# A minibinder against a PRC-barrel domain

The binder covered a surface of strands and loops on a PRC-barrel domain protein from Cesiribacter andamanensis. This surface took in the target's N-terminal segment, a pair of strands with the turn between them, and a patch near the C-terminus.

Target sequence: MENQWSFLKDLKSTTIHLKDGASGGTLDDIVVDLNTGRLAFYTLKSKGFLGEGIDRAALPPNVLRSQRGDVRIMADTDRLRAAPGTADGWPQQYDSQFVDTLYRHYGYSPDHP

Starting minibinder, 67 residues: PPSDREYVVLRFIQRSTGGTGYPVLTDESIIDRLRRRGVDPEKVDLDNIQVEISEDYTITVYVPKLQ

Co-folded model of the target and the binder:
Amino acid sequence: MENQWSFLKDLKSTTIHLKDGASGGTLDDIVVDLNTGRLAFYTLKSKGFLGEGIDRAALPPNVLRSQRGDVRIMADTDRLRAAPGTADGWPQQYDSQFVDTLYRHYGYSPDHP
Amino acid sequence: PPSDREYVVLRFIQRSTGGTGYPVLTDESIIDRLRRRGVDPEKVDLDNIQVEISEDYTITVYVPKLQ
């Protein structure tokens, strides 16, 4: 992806679509790794597709793609529901093991952009 | 960002204190960084904060100075 800047307020209101194109929710938080200054993960505020009592998920940026002008989650809803950082949330303190597990759940390396 | 404005440029790296928690990009976390850099938050345009995320996921925050 090309380097581009965005207004922070626009990033934090981005509609995130499910793989089939339906609205899945909005991008909520941008979480930073303080050791490196790099993006750790986004958080999603879901529209209720994650199951009873679950309204948030952690998403590595790798799982999101721009497709036909929309930002889409390229994982099925079952994979989203099973992911670290969905039902169990994420740690309040930075935890590289959590981040590693999150990325690997979706088939990505936490050391690669 | 557009070259017709001046910016305070922020990186969210905290090696000297061992950084705790997951910092999120919010007005509050950005104001904290500005103050740590000796920048008065009343001298910047907090309504038009810009973020660049590079291909290696490096985050750069641009806070416009007031005109």
């Amino acid at each position: 992806m090309e380097n581009q800047w965005s207004f922070l307020k626009d990033l934090k209101s981005t509609t995130i679509h499910l793989k089939d194109g339906a609205s899945g929710g909005t991008l909520d938080d941008i979480v930073v790794d303080l050791n490196t200054g790099r993006l750790a993960f986004y958080t999603l505020k879901s529209k209720g597709f994650l199951g009873e009592g679950i309204d948030r998920a952690a998403l590595p940026p790798n799982v999101l793609r721009s497709q036909r002008g929309d930002v889409r989650i390229m994982a099925d809803t079952d994979r989203l529901r099973a992911a670290p950082g969905t039902a169990d949330g994420w740690p309040q303190q930075y935890d590289s093991q959590f981040v590693d597990t999150l990325y690997r759940h979706y088939g990505y390396s936490p050391d690669h952009p | 960002p557009p070259s017709d404005r001046e910016y305070v440029v922020l990186r969210f790296i905290q090696r000297s204190t061992g950084g705790t928690g997951y910092p999120v990009l919010t007005d509050e976390s950005i104001i904290d960084r500005l103050r740590r850099r000796g920048v008065d938050p009343e001298k910047v345009d907090l309504d038009n904060i810009q973020v660049e995320i590079s291909e290696d996921y490096t985050i750069t925050v641009y806070v416009p100075k007031l005109q």

Every effect on binding described here, like every structure, was predicted by computation rather than measured. Each step made replacements in the current lead, the best design up to that point.

## The second strand and the surrounding loops

The first step changed the binder's V to L at position 24 and E to S at position 55. V24, in the second strand, lay against target D29 and V31, while the loop residue E55 formed hydrogen bonds with target M1 and N3. Computed binding went down sharply, and no reliable complex emerged. Neither replacement could be blamed individually, and the starting design remained the current lead.

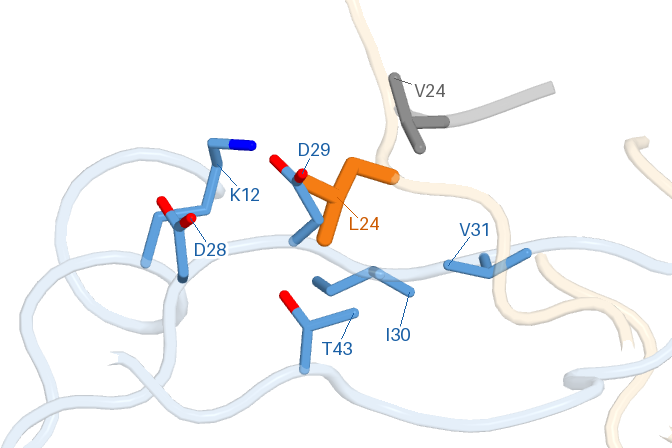
V to L at position 24, overlaid on the starting pose near target D29 and V31, with the old side chain gray, the new one orange and the target's residues blue. The close-ups each come from a single predicted structure, whose polar contacts are dashed; some don't hold up in repeat predictions, and the text doesn't count them.

Step 2 replaced F with W at position 12, a loop site that only grazed target V32, D33, L34 and G37. The result was a large fall in computed binding, and the replacement was dropped. The binder could not be placed with confidence, perhaps because the larger indole ring fitted poorly beside the target's turn or within the binder itself.

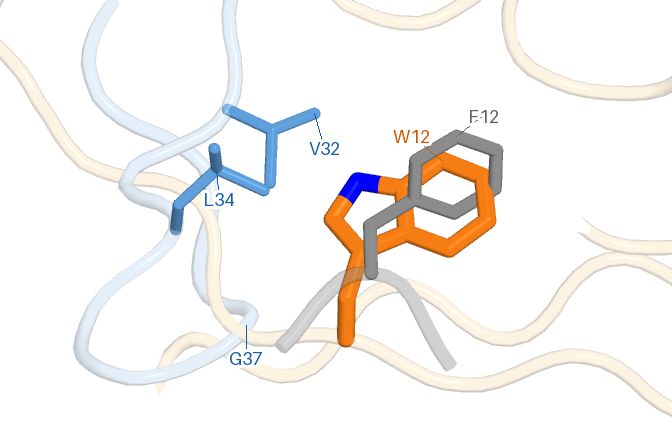
F to W at position 12, overlaid on the starting pose beside target V32, L34 and G37.

Step 3 combined two loop replacements, P to A at position 2 and G to S at position 21. P2 had rested on target W5, and G21 had lightly touched target Q92, Q93 and Y94. Computed binding went up, and the design with both replacements became the current lead. A2 now barely reached target W5, while S21 added faint contact with target V32 and L34. Elsewhere, binder Y57 gained packing against target L39 but lost its hydrogen bond to target N62, and binder I53 eased away from target Y42. These mixed changes neither explained the gain nor showed which replacement produced it.

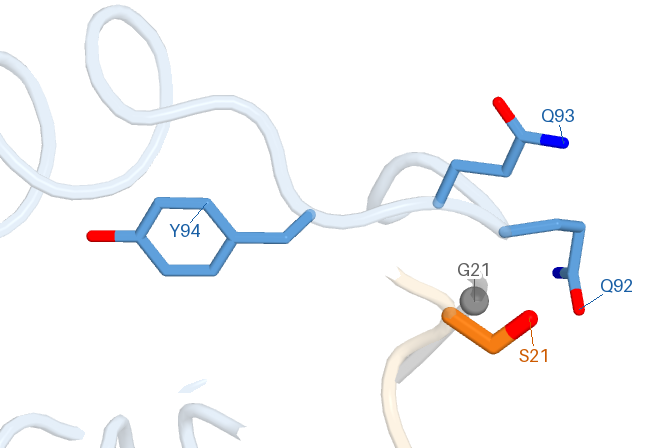
G to S at position 21, with target Q92, Q93 and Y94.

## Along the target's paired strands

In step 4, F to I at position 12 accompanied Y to W at position 57. Whereas F12 only skimmed the target's turn, Y57 in the binder's fourth strand shared a backbone hydrogen bond with target L39 and lay against L39, P61 and P113. Computed binding dropped steeply, leaving no dependable pose, and the pair was discarded. Tryptophan may have been too large for that site, although isoleucine at position 12 could equally have been responsible.

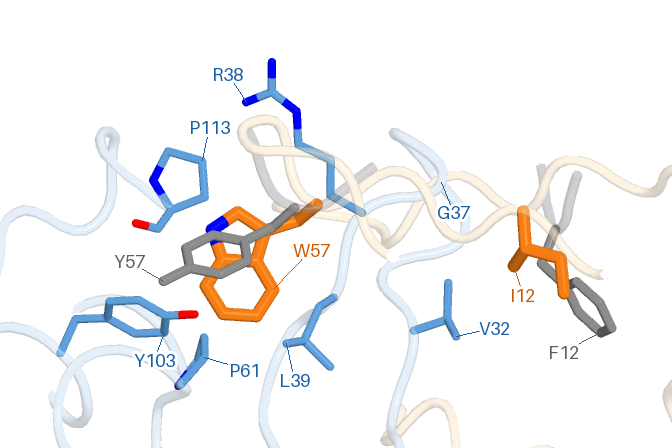
Y to W at position 57 and F to I at position 12, overlaid on the earlier pose near target V32, L39, P61 and P113.

Step 5 changed D to L at position 56, a loop residue that held target R38 through a salt bridge and a backbone hydrogen bond. Computed binding went far down, so D56 stayed. There was no trustworthy complex to inspect, but leucine cannot pair with arginine's positive charge, making loss of the salt bridge a plausible cause.

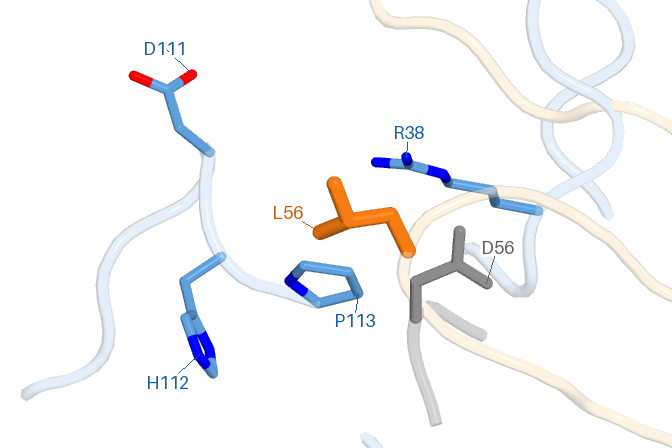
D to L at position 56, overlaid on the earlier pose beside target R38, H112 and P113.

Step 6 brought L to W at position 25 and N to Q at position 48. L25 had nestled against target I30 and V32, with hydrogen bonds from its backbone to K12 and I30, and N48 had leaned on target F7. A large decline in computed binding followed, and neither was kept. Q48 still met target F7, whereas W25 lay against target L8, L11 and I30. Nearby, binder Y22 exchanged its packing on target V31 and F41 for L34, and binder T20 lost a backbone hydrogen bond to target Y94. This suggested that the bulky tryptophan had displaced the second strand, though its effect was not isolated.

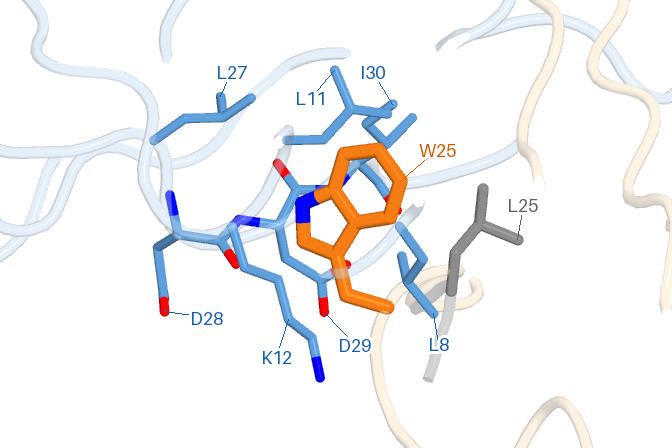
L to W at position 25, among target L8, L11, K12 and I30.

Step 7 replaced I with F at position 59. This fourth-strand isoleucine sat against target V32 and L39 and shared a backbone hydrogen bond with G37. Computed binding fell heavily, no convincing pose was found, and I59 was retained. The hydrophobic patch probably accommodated a compact, branched side chain more readily than a rigid aromatic ring.

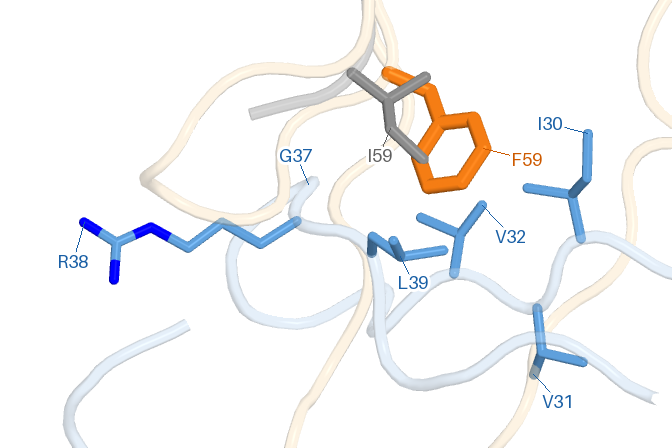
I to F at position 59, overlaid on the earlier pose near target V32, G37 and L39.

## The target's turn and N-terminal segment

Step 8 paired F to M at position 12 with I to V at position 49. F12 lay at the fringe of the target's turn, and I49 met target L8 through packing and a backbone hydrogen bond. Computed binding was essentially unchanged, and the current lead stood. Both new residues preserved the old contacts. Binder V24, L25 and I53 gained packing, while binder T20 and Y22 lost hydrogen bonds to the target's C-terminal patch. Flexible methionine and the smaller valine seemed adequate hydrophobic substitutes, at least together.

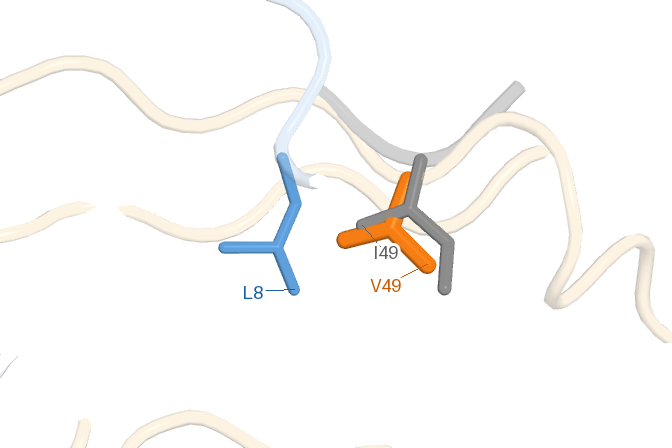
I to V at position 49, beside target L8.

The replacement in step 9 was Q to V at position 14, where the glutamine rested on target L34 and shared a backbone hydrogen bond with it. Computed binding went down by a wide margin, and the variant, whose placement was uncertain, was set aside. Valine can form the same backbone bond, so its branching close to the main chain may instead have disfavored the required loop shape.

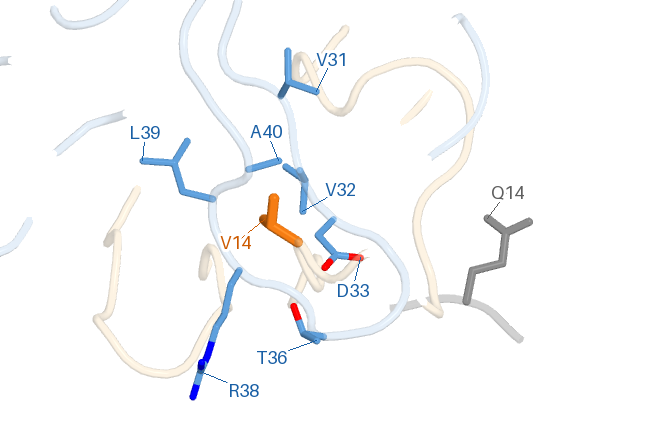
Q to V at position 14, overlaid on the earlier pose with target V32, D33 and T36.

Step 10 changed D to V at position 56 and I to M at position 59. The aspartate had paired with target R38, and the isoleucine had covered target V32 and L39. Computed binding plunged, with no credible complex, and both original residues stayed. Removing the negative charge might have sufficed, as step 5 suggested, so the effect of methionine remained unknown.

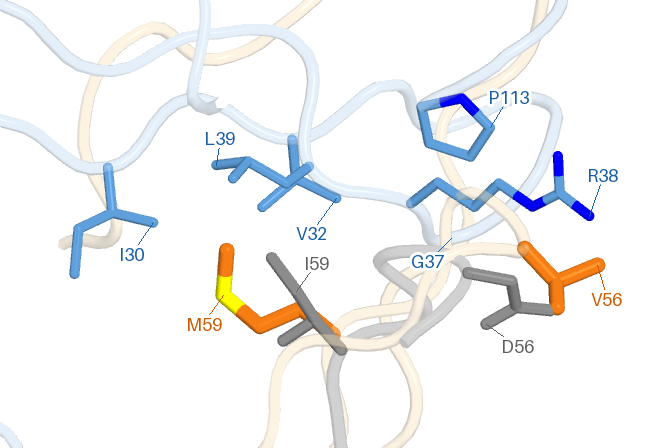
D to V at position 56 and I to M at position 59, overlaid on the earlier pose near target V32, R38 and L39.

Step 11 made the single replacement D to K at position 56, the salt-bridge partner of target R38. It sent computed binding sharply down and was not carried forward. No reliable pose was obtained, but lysine would be expected to repel the arginine. Together with the leucine and valine variants, this pointed to a preference for negative charge here.

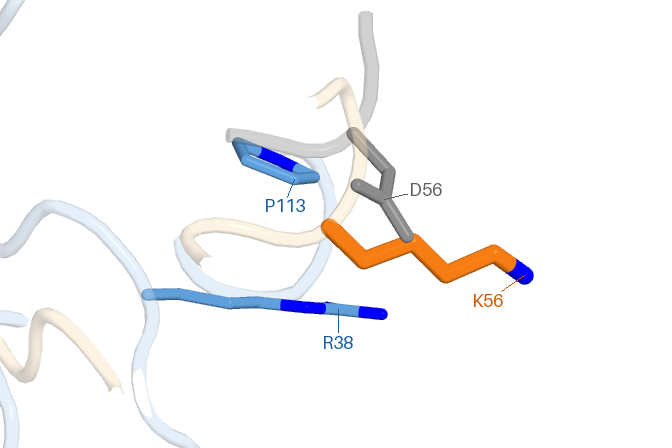
D to K at position 56, overlaid on the earlier pose beside target R38 and P113.

Step 12 changed I to P at position 13, which had lain against target T36 and G37. Computed binding went down, and the current lead kept its isoleucine. P13 only brushed target L34, N35 and G37. Although binder F12 gained a backbone hydrogen bond to target G37, binder Q14, Y22 and E52 lost packing against target L34, V99 and Q4, respectively. Proline's short, constrained ring probably covered the turn less well and altered the loop around it.

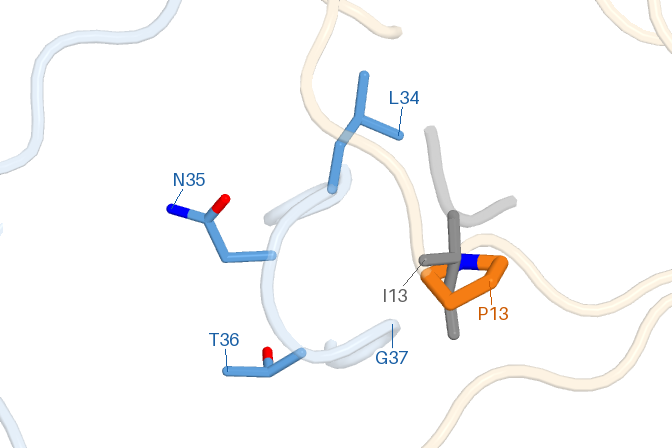
I to P at position 13, with target L34, N35, T36 and G37.

## Around the binder's second and third strands

Step 13 joined F to Y at position 12 with V to L at position 24. F12 had made glancing contact with the target's turn, and V24 had rested on target D29. Computed binding sank far below that of the current lead, without a dependable pose, and neither was adopted. Both variants containing L24 had now fared badly, consistent with valine's greater preference for strands. However, L24 was never tested alone, and enlarging the ring at position 12 had already proved costly.

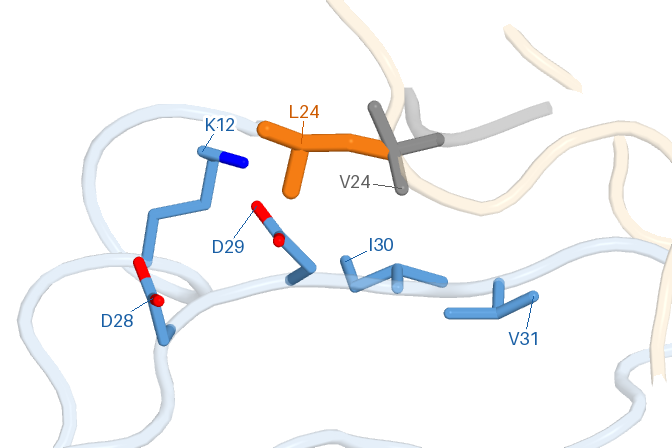
V to L at position 24, overlaid on the earlier pose near target D29, I30 and V31.

Step 14 changed P to I at position 23. The proline, in the second strand, lay against target V32 and L34 and shared a backbone hydrogen bond with V32. Computed binding rose, and I23 joined A2 and S21 in the current lead. Isoleucine kept the hydrogen bond and the packing against target L34, though not that against V32. Binder S21 gained a backbone hydrogen bond to target L34, and binder A2 and I13 settled against target W5 and N35, respectively. Meanwhile, binder T20 lost its bond to target Y94, and binder Y22 left target F41 and P91. Removing proline's constraint may have let this segment align better with the target's strand.

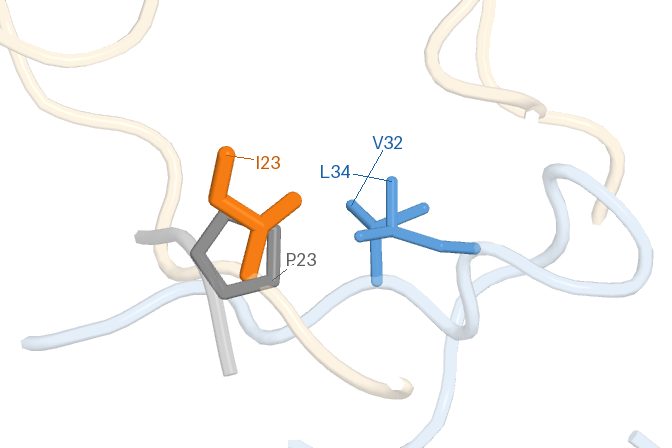
P to I at position 23, beside target V32 and L34.

In step 15, I became R at position 53, a third-strand site that by then only grazed target Q4, L39 and Y42. Computed binding went down steeply, no secure placement emerged, and I53 was kept. Such light contacts hardly explained the loss, but a long, charged side chain may have been difficult to accommodate in this largely hydrophobic neighborhood.

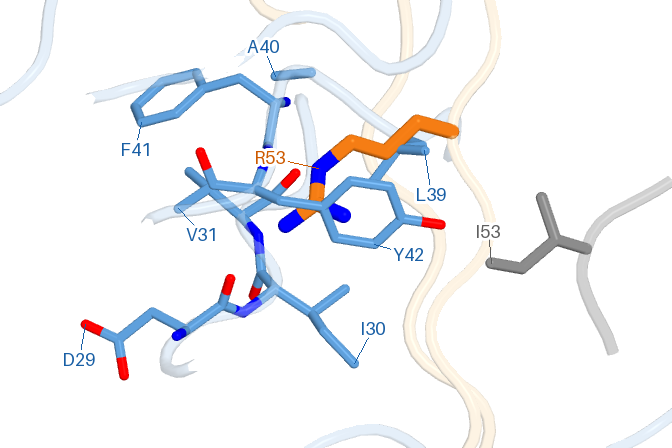
I to R at position 53, overlaid on the earlier pose near target L39, F41 and Y42.

Step 16 changed I to T at position 23, where isoleucine touched target L34 and bonded through its backbone to target V32. Computed binding held about level, so the current lead was unchanged. Threonine preserved both interactions. Binder I53 regained packing against target Y42, while binder A2 and I13 lost theirs against target W5 and N35. Both isoleucine and threonine are β-branched and suit strands, suggesting that backbone preference mattered more here than hydrophobicity.

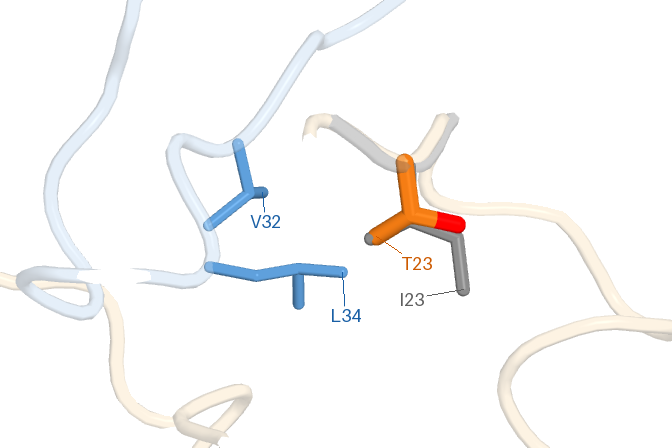
I to T at position 23, beside target V32 and L34.

## The interface as a whole

The best design came from step 14 and carried P to A at position 2, G to S at position 21 and P to I at position 23. Its computed binding was far above that of the starting design, and its interface was predicted with confidence.

Final sequence: PASDREYVVLRFIQRSTGGTSYIVLTDESIIDRLRRRGVDPEKVDLDNIQVEISEDYTITVYVPKLQ

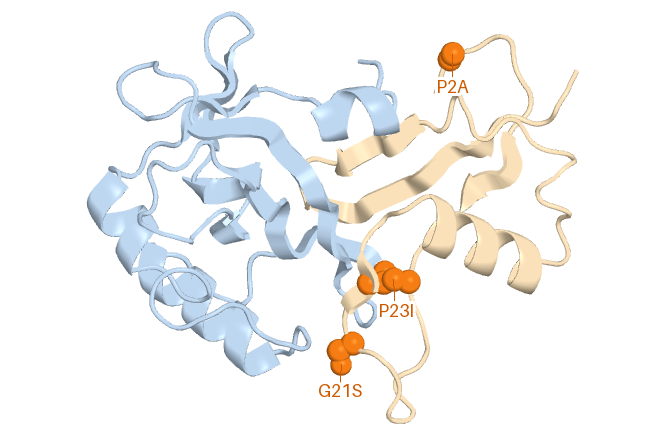
The whole final complex, with the target pale blue, the binder pale orange and the side chains that differ from the start as orange spheres.

Backbone hydrogen bonds ran throughout the modelled interface. Binder positions 23 and 25 paired with target V32 and I30, positions 14 and 21 with target L34, positions 49 and 51 with target L8 and S6, and positions 57 and 59 with target L39 and G37. Binder Y22, which was never replaced, spanned target V31 and the patch around Y94 and V99.

On this framework, the predictions favored a binder with a β-branched residue at position 23, aspartate at 56 opposite target R38, isoleucine at 13, 53 and 59, and glutamine at 14. They also favored A2 and S21 as a pair and tolerated M12 together with V49. Paired replacements gave less direct support for keeping V24, L25 and Y57 instead of larger side chains. The choices they most clearly disfavored were tryptophan at 12, proline at 13, valine at 14, arginine at 53, leucine or lysine at 56, and phenylalanine at 59.